Side-chain edits in an antibody Fv against a Eubacteriales spore coat protein

The target is a spore coat protein from Eubacteriales.

Target sequence: MNEKDMVNDTLTQLKSSLTGYQNIINEACNQQFRQEIKTMRDNCEKFHYDLYSLAEQKGYYQPAGPANQSEVQRIKNSFTS

Starting Fv, numbered sequentially along each chain: VH: QVQLQESGPGLVAPSQSLSITCTVSGFSLTSYFVNWVRQPPGKGLEWLGMISFSGNIYYNSALKSRLSISKDNSKSQVFLKMNSLHTDDTARYYCARMDFILIDYWGQGTTLTVSS VL: DIVLTQSPASLSASVGETVTITCRASGNIGKYLAWYQQKQGKSPQLLVYSASNLADGVPSRFSGSGSGTQYSLKINSLQPEDFGSYYCQHMYDMPFTFGGGTKLEIK

Backbone model:
């Protein structure tokens, strides 16, 4: 696995963890437990943004390549429509 | 050549404070995280926390109330401070470089003894 | 916190033997696991990252494997320089805890 793939896998895992934390928060009934998960989510979000910023700074971030503009546009359209 | 070098007081009395400096060379603190790890004599490794390239700080929650991590990018120095020392804080203290999530270079460590 | 349990805590072996050290995580860590070697009186040195990738300069007689909660470090054909302590560490979520260590001694 090259560095760019490892970086993108890590960022993807952190995004998945954020979604998981939010799902737990939405279903939690116990206030203390709910607050503990919120703290974990906030730390995970902070770390994800830090790593994302570092990946961008070092050039590990891979934006959509120019050779596949039709797929880029399809994905953008799915967010806007 | 990547190097990290810890320096600290060596011997400190209980209830006092620790200050350790990690001086780095061969890389920029604006491009890497630095971790702090300790190892009590004859025992294993304990992660204390880290400071990011951007200055964000992450602590081991068990020690958060007593720890402070900071850095000076222009001096290539990272600082660990710990208050209210106990004899259980006797250990070798390391700083280590982290590239993304990979800890690849360690300092030699500096020994702290907490004793009256 | 995720707890890493290493087995065995200590191990005696002869030069030329093959040994396996295990690291069990209390929860899934998604292969975000590193192995370190620490010779007596020295700092740790990275051997393996992402469960199975050798760090630069590490001899091919070292190999890492595993997934989920179960991970192993294998050392084929032990050399005199391989004796020392071995630690696993996870980087899945904070704190980035270490295993308790495995001391590898010459028989």
């Amino acid at each position: 696995m090259n560095e760019k793939d490892m970086v993108n896998d890590t960022l993807t895992q952190l995004k998945s963890s954020l979604t998981g934390y939010q799902n737990i928060i939405n279903e939690a009934c116990n206030q203390q437990f709910r607050q503990e998960i919120k703290t974990m989510r906030d730390n995970c979000e902070k770390f994800h943004y830090d790593l994302y910023s570092l990946a961008e700074q070092k050039g590990y971030y891979q934006p959509a390549g120019p050779a596949n503009q039709s797929e880029v546009q399809r994905i953008k359209n799915s967010f806007t429509s | 050549q990547v190097q990290l070098q810890e320096s600290g007081p060596g011997l400190v009395a209980p209830s006092q404070s620790l200050s350790i400096t990690c001086t780095v060379s061969g890389f920029s603190l604006t491009s890497y995280f630095v971790n702090w790890v300790r190892q009590p004599p004859g025992k294993g490794l304990e992660w204390l926390g880290m400071i990011s390239f951007s200055g964000n700080i992450y602590y081991n929650s068990a020690l958060k109330s007593r720890l402070s991590i900071s850095k000076d990018n222009s001096k290539s120095q990272v600082f660990l401070k710990m208050n209210s020392l106990h004899t259980d804080d006797t250990a070798r203290y390391y700083c280590a470089r982290m590239d993304f999530i990979l800890i690849d270079y360690w300092g030699q460590g500096t020994t702290l003894t907490v004793s009256s | 916190d995720i707890v890493l349990t290493q087995s065995p805590a200590s191990l005696s072996a002869s030069v030329g033997e093959t040994v396996t050290i295990t690291c069990r995580a209390s929860g899934n860590i998604g292969k975000y696991l590193a192995w370190y070697q620490q010779k007596q009186g020295k700092s740790p040195q990275l051997l393996v990252y992402s469960a199975s990738n050798l760090a630069d300069g590490v001899p091919s007689r070292f190999s890492g494997s595993g997934s989920g909660t179960q991970y192993s470090l294998k050392i084929n054909s032990l050399q005199p320089e391989d004796f020392g302590s071995y630690y696993c560490q996870h980087m899945y979520d904070m704190p980035f805890t270490f295993g308790g260590g495995t001391k590898l001694e010459i028989k």

All structures and binding effects described here are computed predictions, not measurements.

Round 1. The edit is light-chain Y32L in CDR-L1, where the tyrosine lies against target T10 and Q13 and hydrogen-bonds to the D9 backbone. The variant scores far below the starting design, which remains the running best. No reliable pose emerges. Leucine cannot supply the hydrogen bond and covers less surface, which may matter in these surroundings.

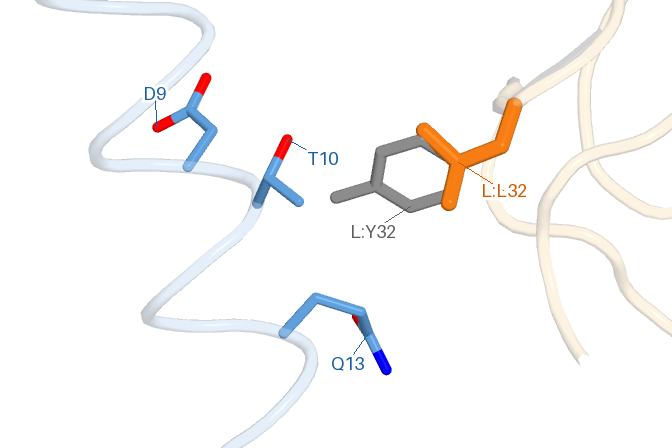
Light-chain Y32L on the earlier pose beside target D9, T10 and Q13, with the old side chain gray, the new one orange and target residues blue. Dashes in these pictures mark polar contacts in a single prediction; a bond that most other predictions lack is treated as absent in the text.

Round 2. Heavy-chain F53W and N56L in CDR-H2 accompany light-chain S50A in CDR-L2. F53 rests on target D50, S53 and L54, N56 contacts target K46 and hydrogen-bonds to D50, and S50 grazes target M6. The set is computed to be unfavorable. W53 hydrogen-bonds to D50 and reaches Q57, but L56 cannot bond to D50 and A50 has no steady contact. Heavy-chain S31 and Y58 also lose hydrogen bonds, so the losses plausibly outweigh the gains.

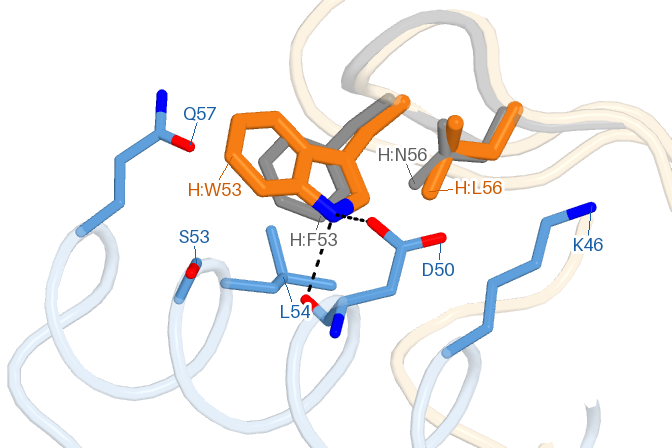
Heavy-chain F53W and N56L with target K46, D50, S53, L54 and Q57.

Round 3. Heavy-chain S52K and Y58Q in CDR-H2 are combined with light-chain framework Y49M. S52 and Y58 hydrogen-bond to target D50, Y58 also lies on K46 and F47 and bonds to the K46 backbone, and Y49 touches target M6. The result scores far below the running best. Its pose is uncertain, but lysine may be too long for the serine's place despite its complementary charge, and both aromatic rings are lost.

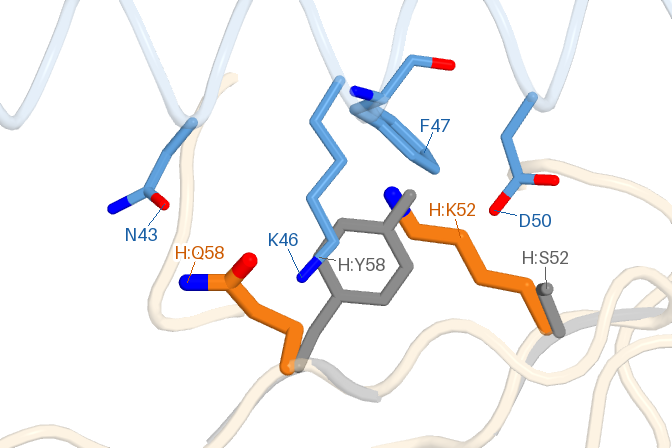
Heavy-chain S52K and Y58Q on the earlier pose, with target N43, K46, F47 and D50.

Round 4. The edits are heavy-chain Y32T and F33Y in CDR-H1 and F53M in CDR-H2. Y32 brushes target K58, F33 sits against F47, D50, L51 and L54, and F53 covers D50, S53 and L54. Together they are computed to be strongly unfavorable. No dependable pose results. A hydroxyl at heavy-chain 33 may suit the largely hydrophobic patch poorly, though this edit is not isolated.

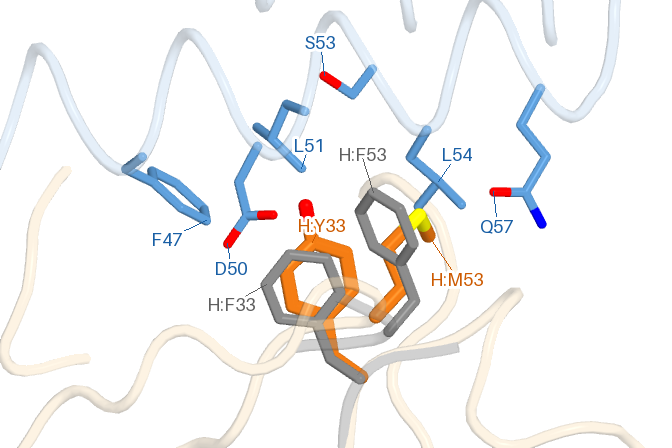
Heavy-chain F33Y and F53M on the earlier pose, with target F47, D50, L51, S53, L54 and Q57.

Round 5. Light-chain Y32W replaces the tyrosine that meets target D9, T10 and Q13. It scores far below the running best, and the model cannot place the variant with confidence. Both a larger ring and a smaller aliphatic group fare poorly as lone edits, suggesting that the starting interface depends on tyrosine's shape or hydroxyl.

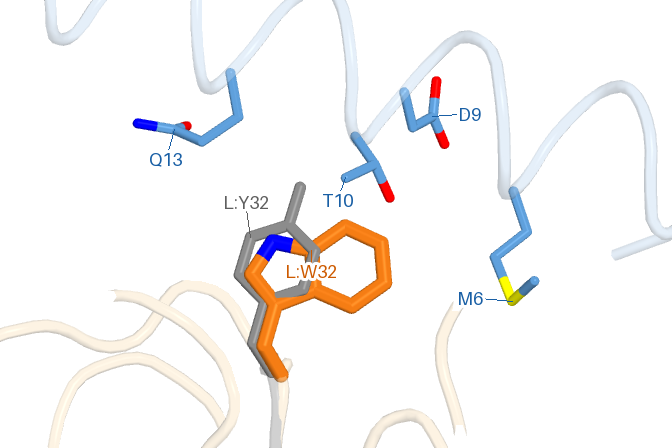
Light-chain Y32W on the earlier pose, with target M6, D9, T10 and Q13.

Round 6. Light-chain Y32L is paired with Y92H and D93M in CDR-L3. Y32 meets target D9, T10 and Q13, Y92 leans on Q13, and D93 skims Y21. This combination scores above the starting design and becomes the running best. L32 touches Q13, H92 lightly contacts Q13, L14 and S17, and M93 settles on Y21. The light-chain G30 backbone gains a hydrogen bond to Q13 and heavy-chain L102 reaches M6, while heavy-chain T30 and S31 lose their bonds to Q57. Because Y32L alone fares poorly, one or both CDR-L3 edits appear to compensate, perhaps because methionine suits the aromatic Y21 better than aspartate does.

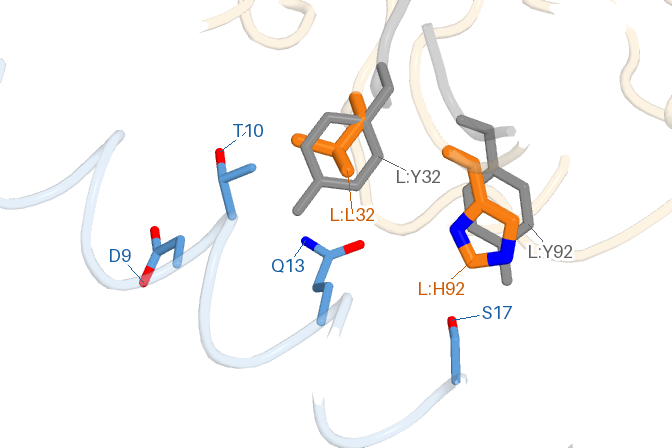
Light-chain Y32L and Y92H with target D9, T10, Q13 and S17.

Round 7. The light chain receives L32I, S50N and, in CDR-L3, F96Y. L32 contacts target Q13, S50 grazes M6, and F96 lies on F47. The variant scores below the running best. I32 and Y96 keep the same partners and N50 reaches M1, but heavy-chain L102 leaves M6 and heavy-chain Y58 loses a hydrogen bond to the F47 backbone. These indirect losses may account for the decline.

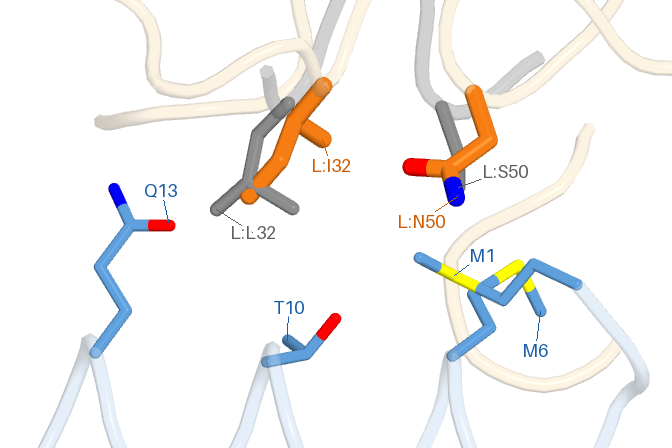
Light-chain L32I and S50N with target M1, M6, T10 and Q13.

Round 8. Light-chain S50Y alters the CDR-L2 serine that only just reaches target M6. The edit is computed to be favorable and is carried into the running best. Y50 lies against M1, M6 and D9 and hydrogen-bonds to D9, and light-chain L32 gains contact with T10. The ring probably fills space left empty by serine while bringing a donor to the carboxylate.

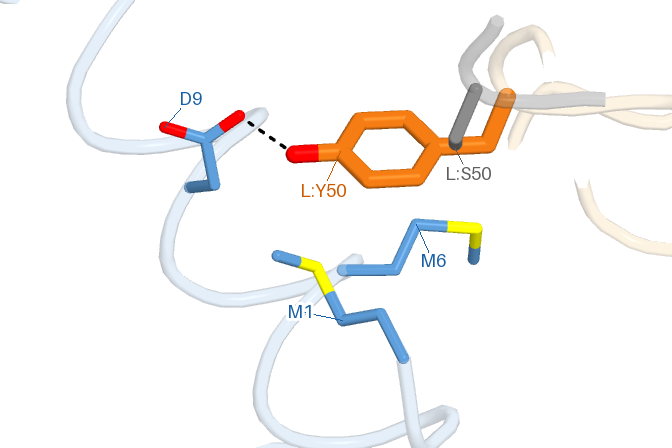
Light-chain S50Y with target M1, M6 and D9.

Round 9. Light-chain Y50H changes the ring that covers target M1, M6 and D9 and bonds to D9. The score is about level with the running best, so tyrosine stays. H50 keeps the M6 contact and the D9 hydrogen bond, and heavy-chain I101 takes over from L102 at M6. The lost contact with M1 therefore seems dispensable.

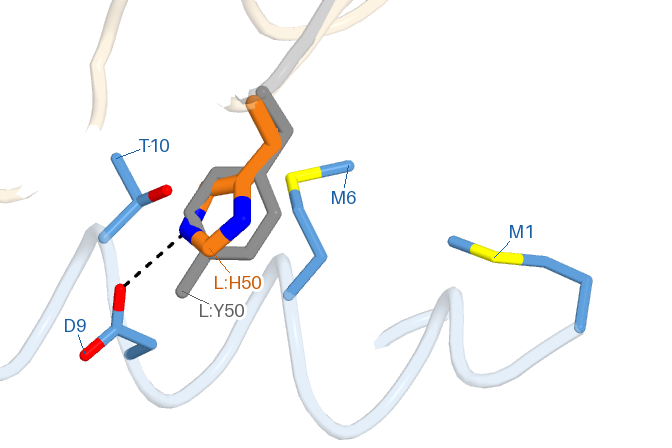
Light-chain Y50H with target M1, M6, D9 and T10.

Round 10. Heavy-chain I57V in CDR-H2 and L102I in CDR-H3 join light-chain Y49F. I57 bonds to target K46 through its backbone, L102 touches M6, and Y49 now contacts E3 and M6 and hydrogen-bonds to E3. The set is computed to be roughly neutral and is not kept. The K46 bond and the M6 contacts survive, F49 lets go of E3, and heavy-chain I101 reaches L51. These conservative changes apparently preserve what matters.

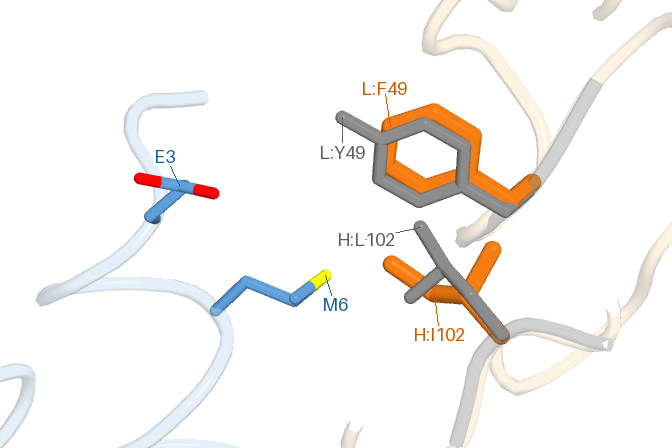
Light-chain Y49F and heavy-chain L102I with target E3 and M6.

Round 11. Heavy-chain F53I comes with light-chain Y50S and M93L. F53 spans target D50, S53 and L54, Y50 engages M1, M6 and D9, and M93 lightly touches Y21 and M40. The variant falls far below the running best in score. L93 rests on Y21, but I53 retains only L54, S50 scarcely reaches M6, and heavy-chain M98 loses F47. Removing rings from separate parts of the interface is the likely cost.

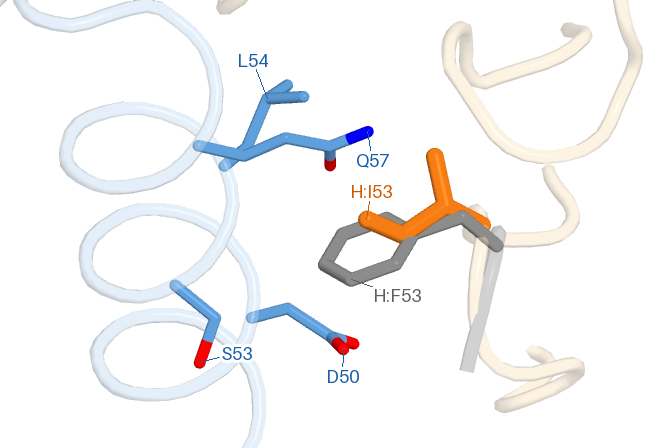
Heavy-chain F53I with target D50, S53, L54 and Q57.

Round 12. Heavy-chain F33Y is combined with light-chain G30A in CDR-L1 and F96N. F33 contacts target F47, D50, L51 and L54, the G30 backbone bonds to Q13, and F96 lies on F47. The computed effect is strongly unfavorable. Y33 keeps only F47 and L51, A30 touches Q13 without the bond, and N96 has no stable partner. In the heavy chain, M98 leaves F47, F100 shifts from T10 to E3 and L54, and D99 nears the like-charged E3. Poorer hydrophobic cover around F47 probably contributes.

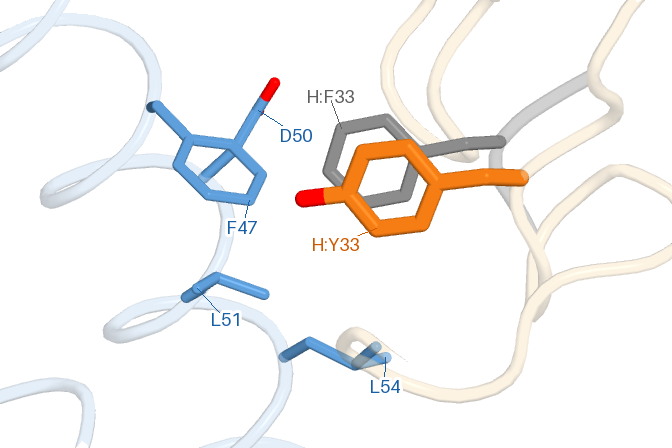
Heavy-chain F33Y with target F47, D50, L51 and L54.

Round 13. Light-chain Y50L puts an aliphatic side chain where tyrosine meets target M1, M6 and D9. It scores below the running best. L50 touches only M6, and new contacts from heavy-chain T30 to Q57 and I101 to L51 do not make up the difference. Since histidine holds level, the D9 hydrogen bond, a flat ring, or both seem important.

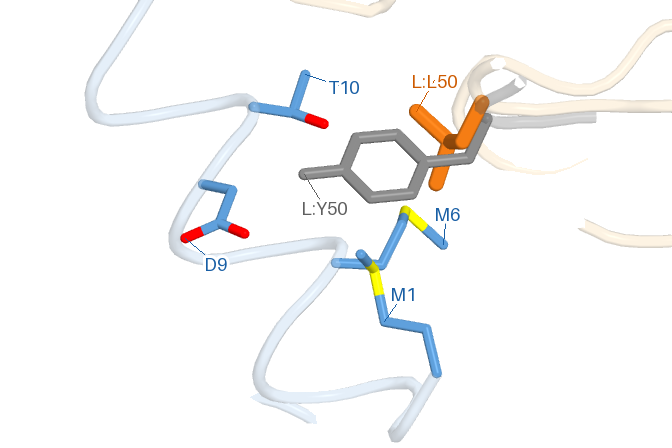
Light-chain Y50L with target M1, M6, D9 and T10.

Round 14. Heavy-chain I57H changes a residue that binds target K46 only through its backbone. The computed effect is essentially neutral, and the running best stands. H57 makes the same bond, which presumably needs no particular side chain.

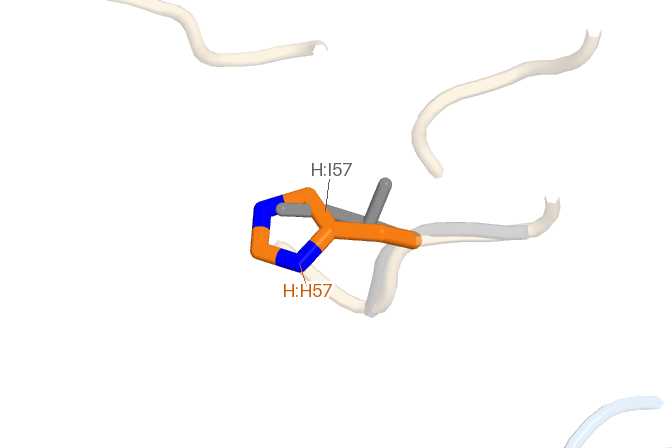
Heavy-chain I57H, with no target residue near enough to draw.

Round 15. The edits are heavy-chain N56R and light-chain L32D and Y50S. N56 contacts target K46 and bonds to D50, L32 lies on T10 and Q13, and Y50 engages M1, M6 and D9. The combination scores far below the running best. R56 forms a salt bridge with D50 but leaves K46, D32 bonds to Q13 but leaves T10, and S50 only grazes M6. The new polar contacts apparently cannot offset the lost packing and D9 bond.

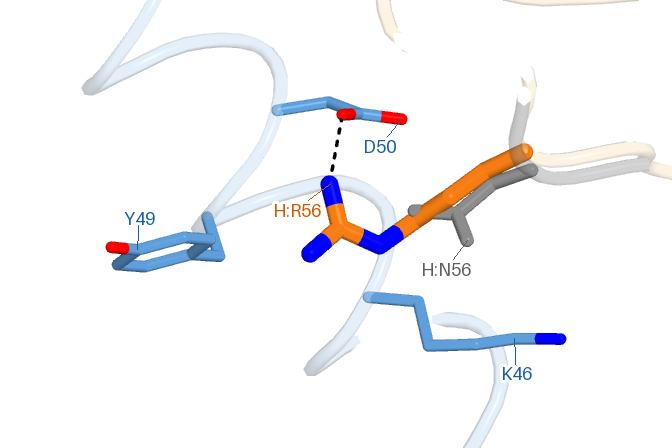
Heavy-chain N56R with target K46, Y49 and D50.

Round 16. Heavy-chain I57T places a small polar side chain on the residue whose backbone bonds to target K46. It scores about the same as the running best and is not adopted. The bond persists, as with valine and histidine, again suggesting that this side chain contributes little.

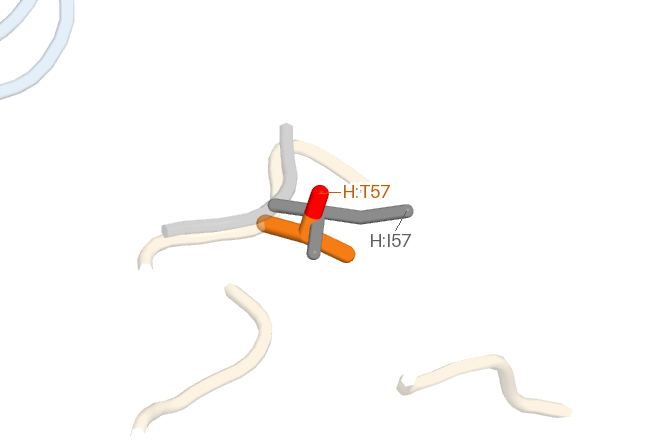
Heavy-chain I57T, with no target residue within drawing range.

Round 17. Light-chain Y49F removes the hydroxyl from a ring that contacts target E3 and M6 and bonds to E3. The edit is computed to make little difference, and the running best is unchanged. F49 holds M6 and releases E3, while heavy-chain F53 loses target S53. The E3 bond appears to add little, perhaps because water can replace it.

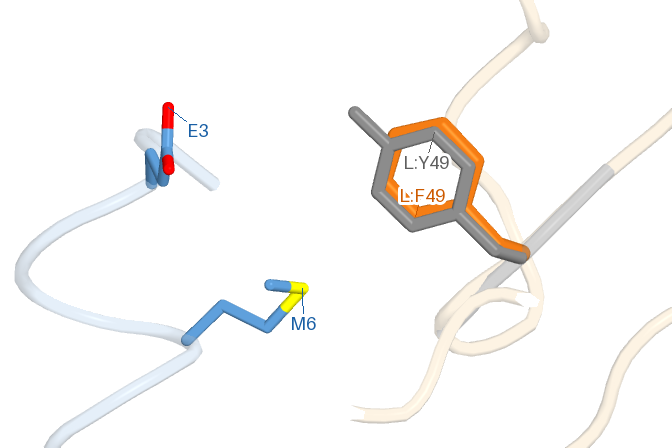
Light-chain Y49F with target E3 and M6.

Round 18. The light chain receives Y50S and the CDR-L3 edits M93D and M94L. Y50 engages target M1, M6 and D9, M93 skims Y21 and M40, and M94 rests on F47. The set is computed to be strongly unfavorable. The Fv adopts a different pose, with D93 on target C29, L94 on N30 and S50 without a steady contact. Weakening several contacts at once may leave the original site less attractive.

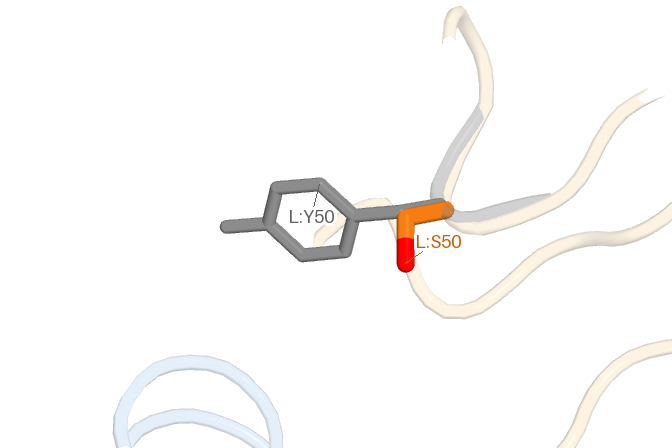
Light-chain Y50S with the old binder laid onto the new pose and no target residue close enough to draw.

The overall best is the round 8 design, carrying light-chain Y32L, S50Y, Y92H and D93M. It scores far above the starting design, and its interface is predicted with confidence.

Final Fv: VH: QVQLQESGPGLVAPSQSLSITCTVSGFSLTSYFVNWVRQPPGKGLEWLGMISFSGNIYYNSALKSRLSISKDNSKSQVFLKMNSLHTDDTARYYCARMDFILIDYWGQGTTLTVSS VL: DIVLTQSPASLSASVGETVTITCRASGNIGKLLAWYQQKQGKSPQLLVYYASNLADGVPSRFSGSGSGTQYSLKINSLQPEDFGSYYCQHMHMMPFTFGGGTKLEIK

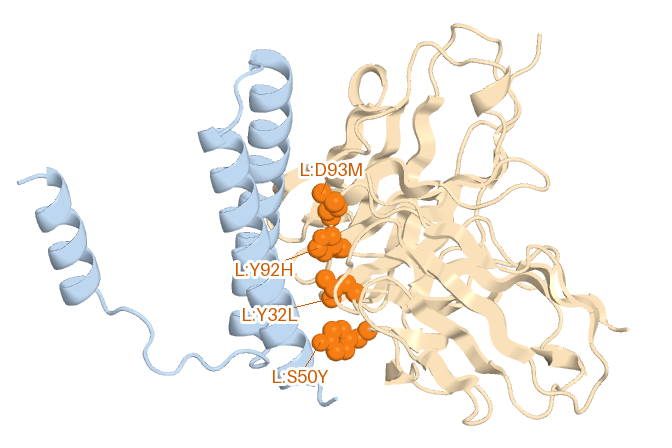
The final complex, with the target pale blue, the binder pale orange and side chains that differ from the start as orange spheres.

The predictions favor hydrophobic cover over target F47, L51 and L54, supplied by heavy-chain F33, M50, F53, M98 and F100 and light-chain M94 and F96. Beside this patch, target D50 accepts hydrogen bonds from neutral donors at heavy-chain S52, S54, N56 and Y58, and target K58 pairs with heavy-chain D99. Variants that bring bulky, charged or less aromatic replacements to the residues around F47 and D50 score lower, although always with several edits at once.

Around target M6 and D9, the clearest single-edit preference is a ring that can donate a hydrogen bond at light-chain 50, either tyrosine or histidine. Near target T10, Q13 and Y21, light-chain L32 is favored only as part of the set with H92 and M93. Heavy-chain 57 tolerates varied side chains, and light-chain 49 does not need its hydroxyl. The predictions argue against serine or leucine at light-chain 50, against lone replacement of light-chain Y32 with leucine or tryptophan, and against giving up packing for isolated polar contacts.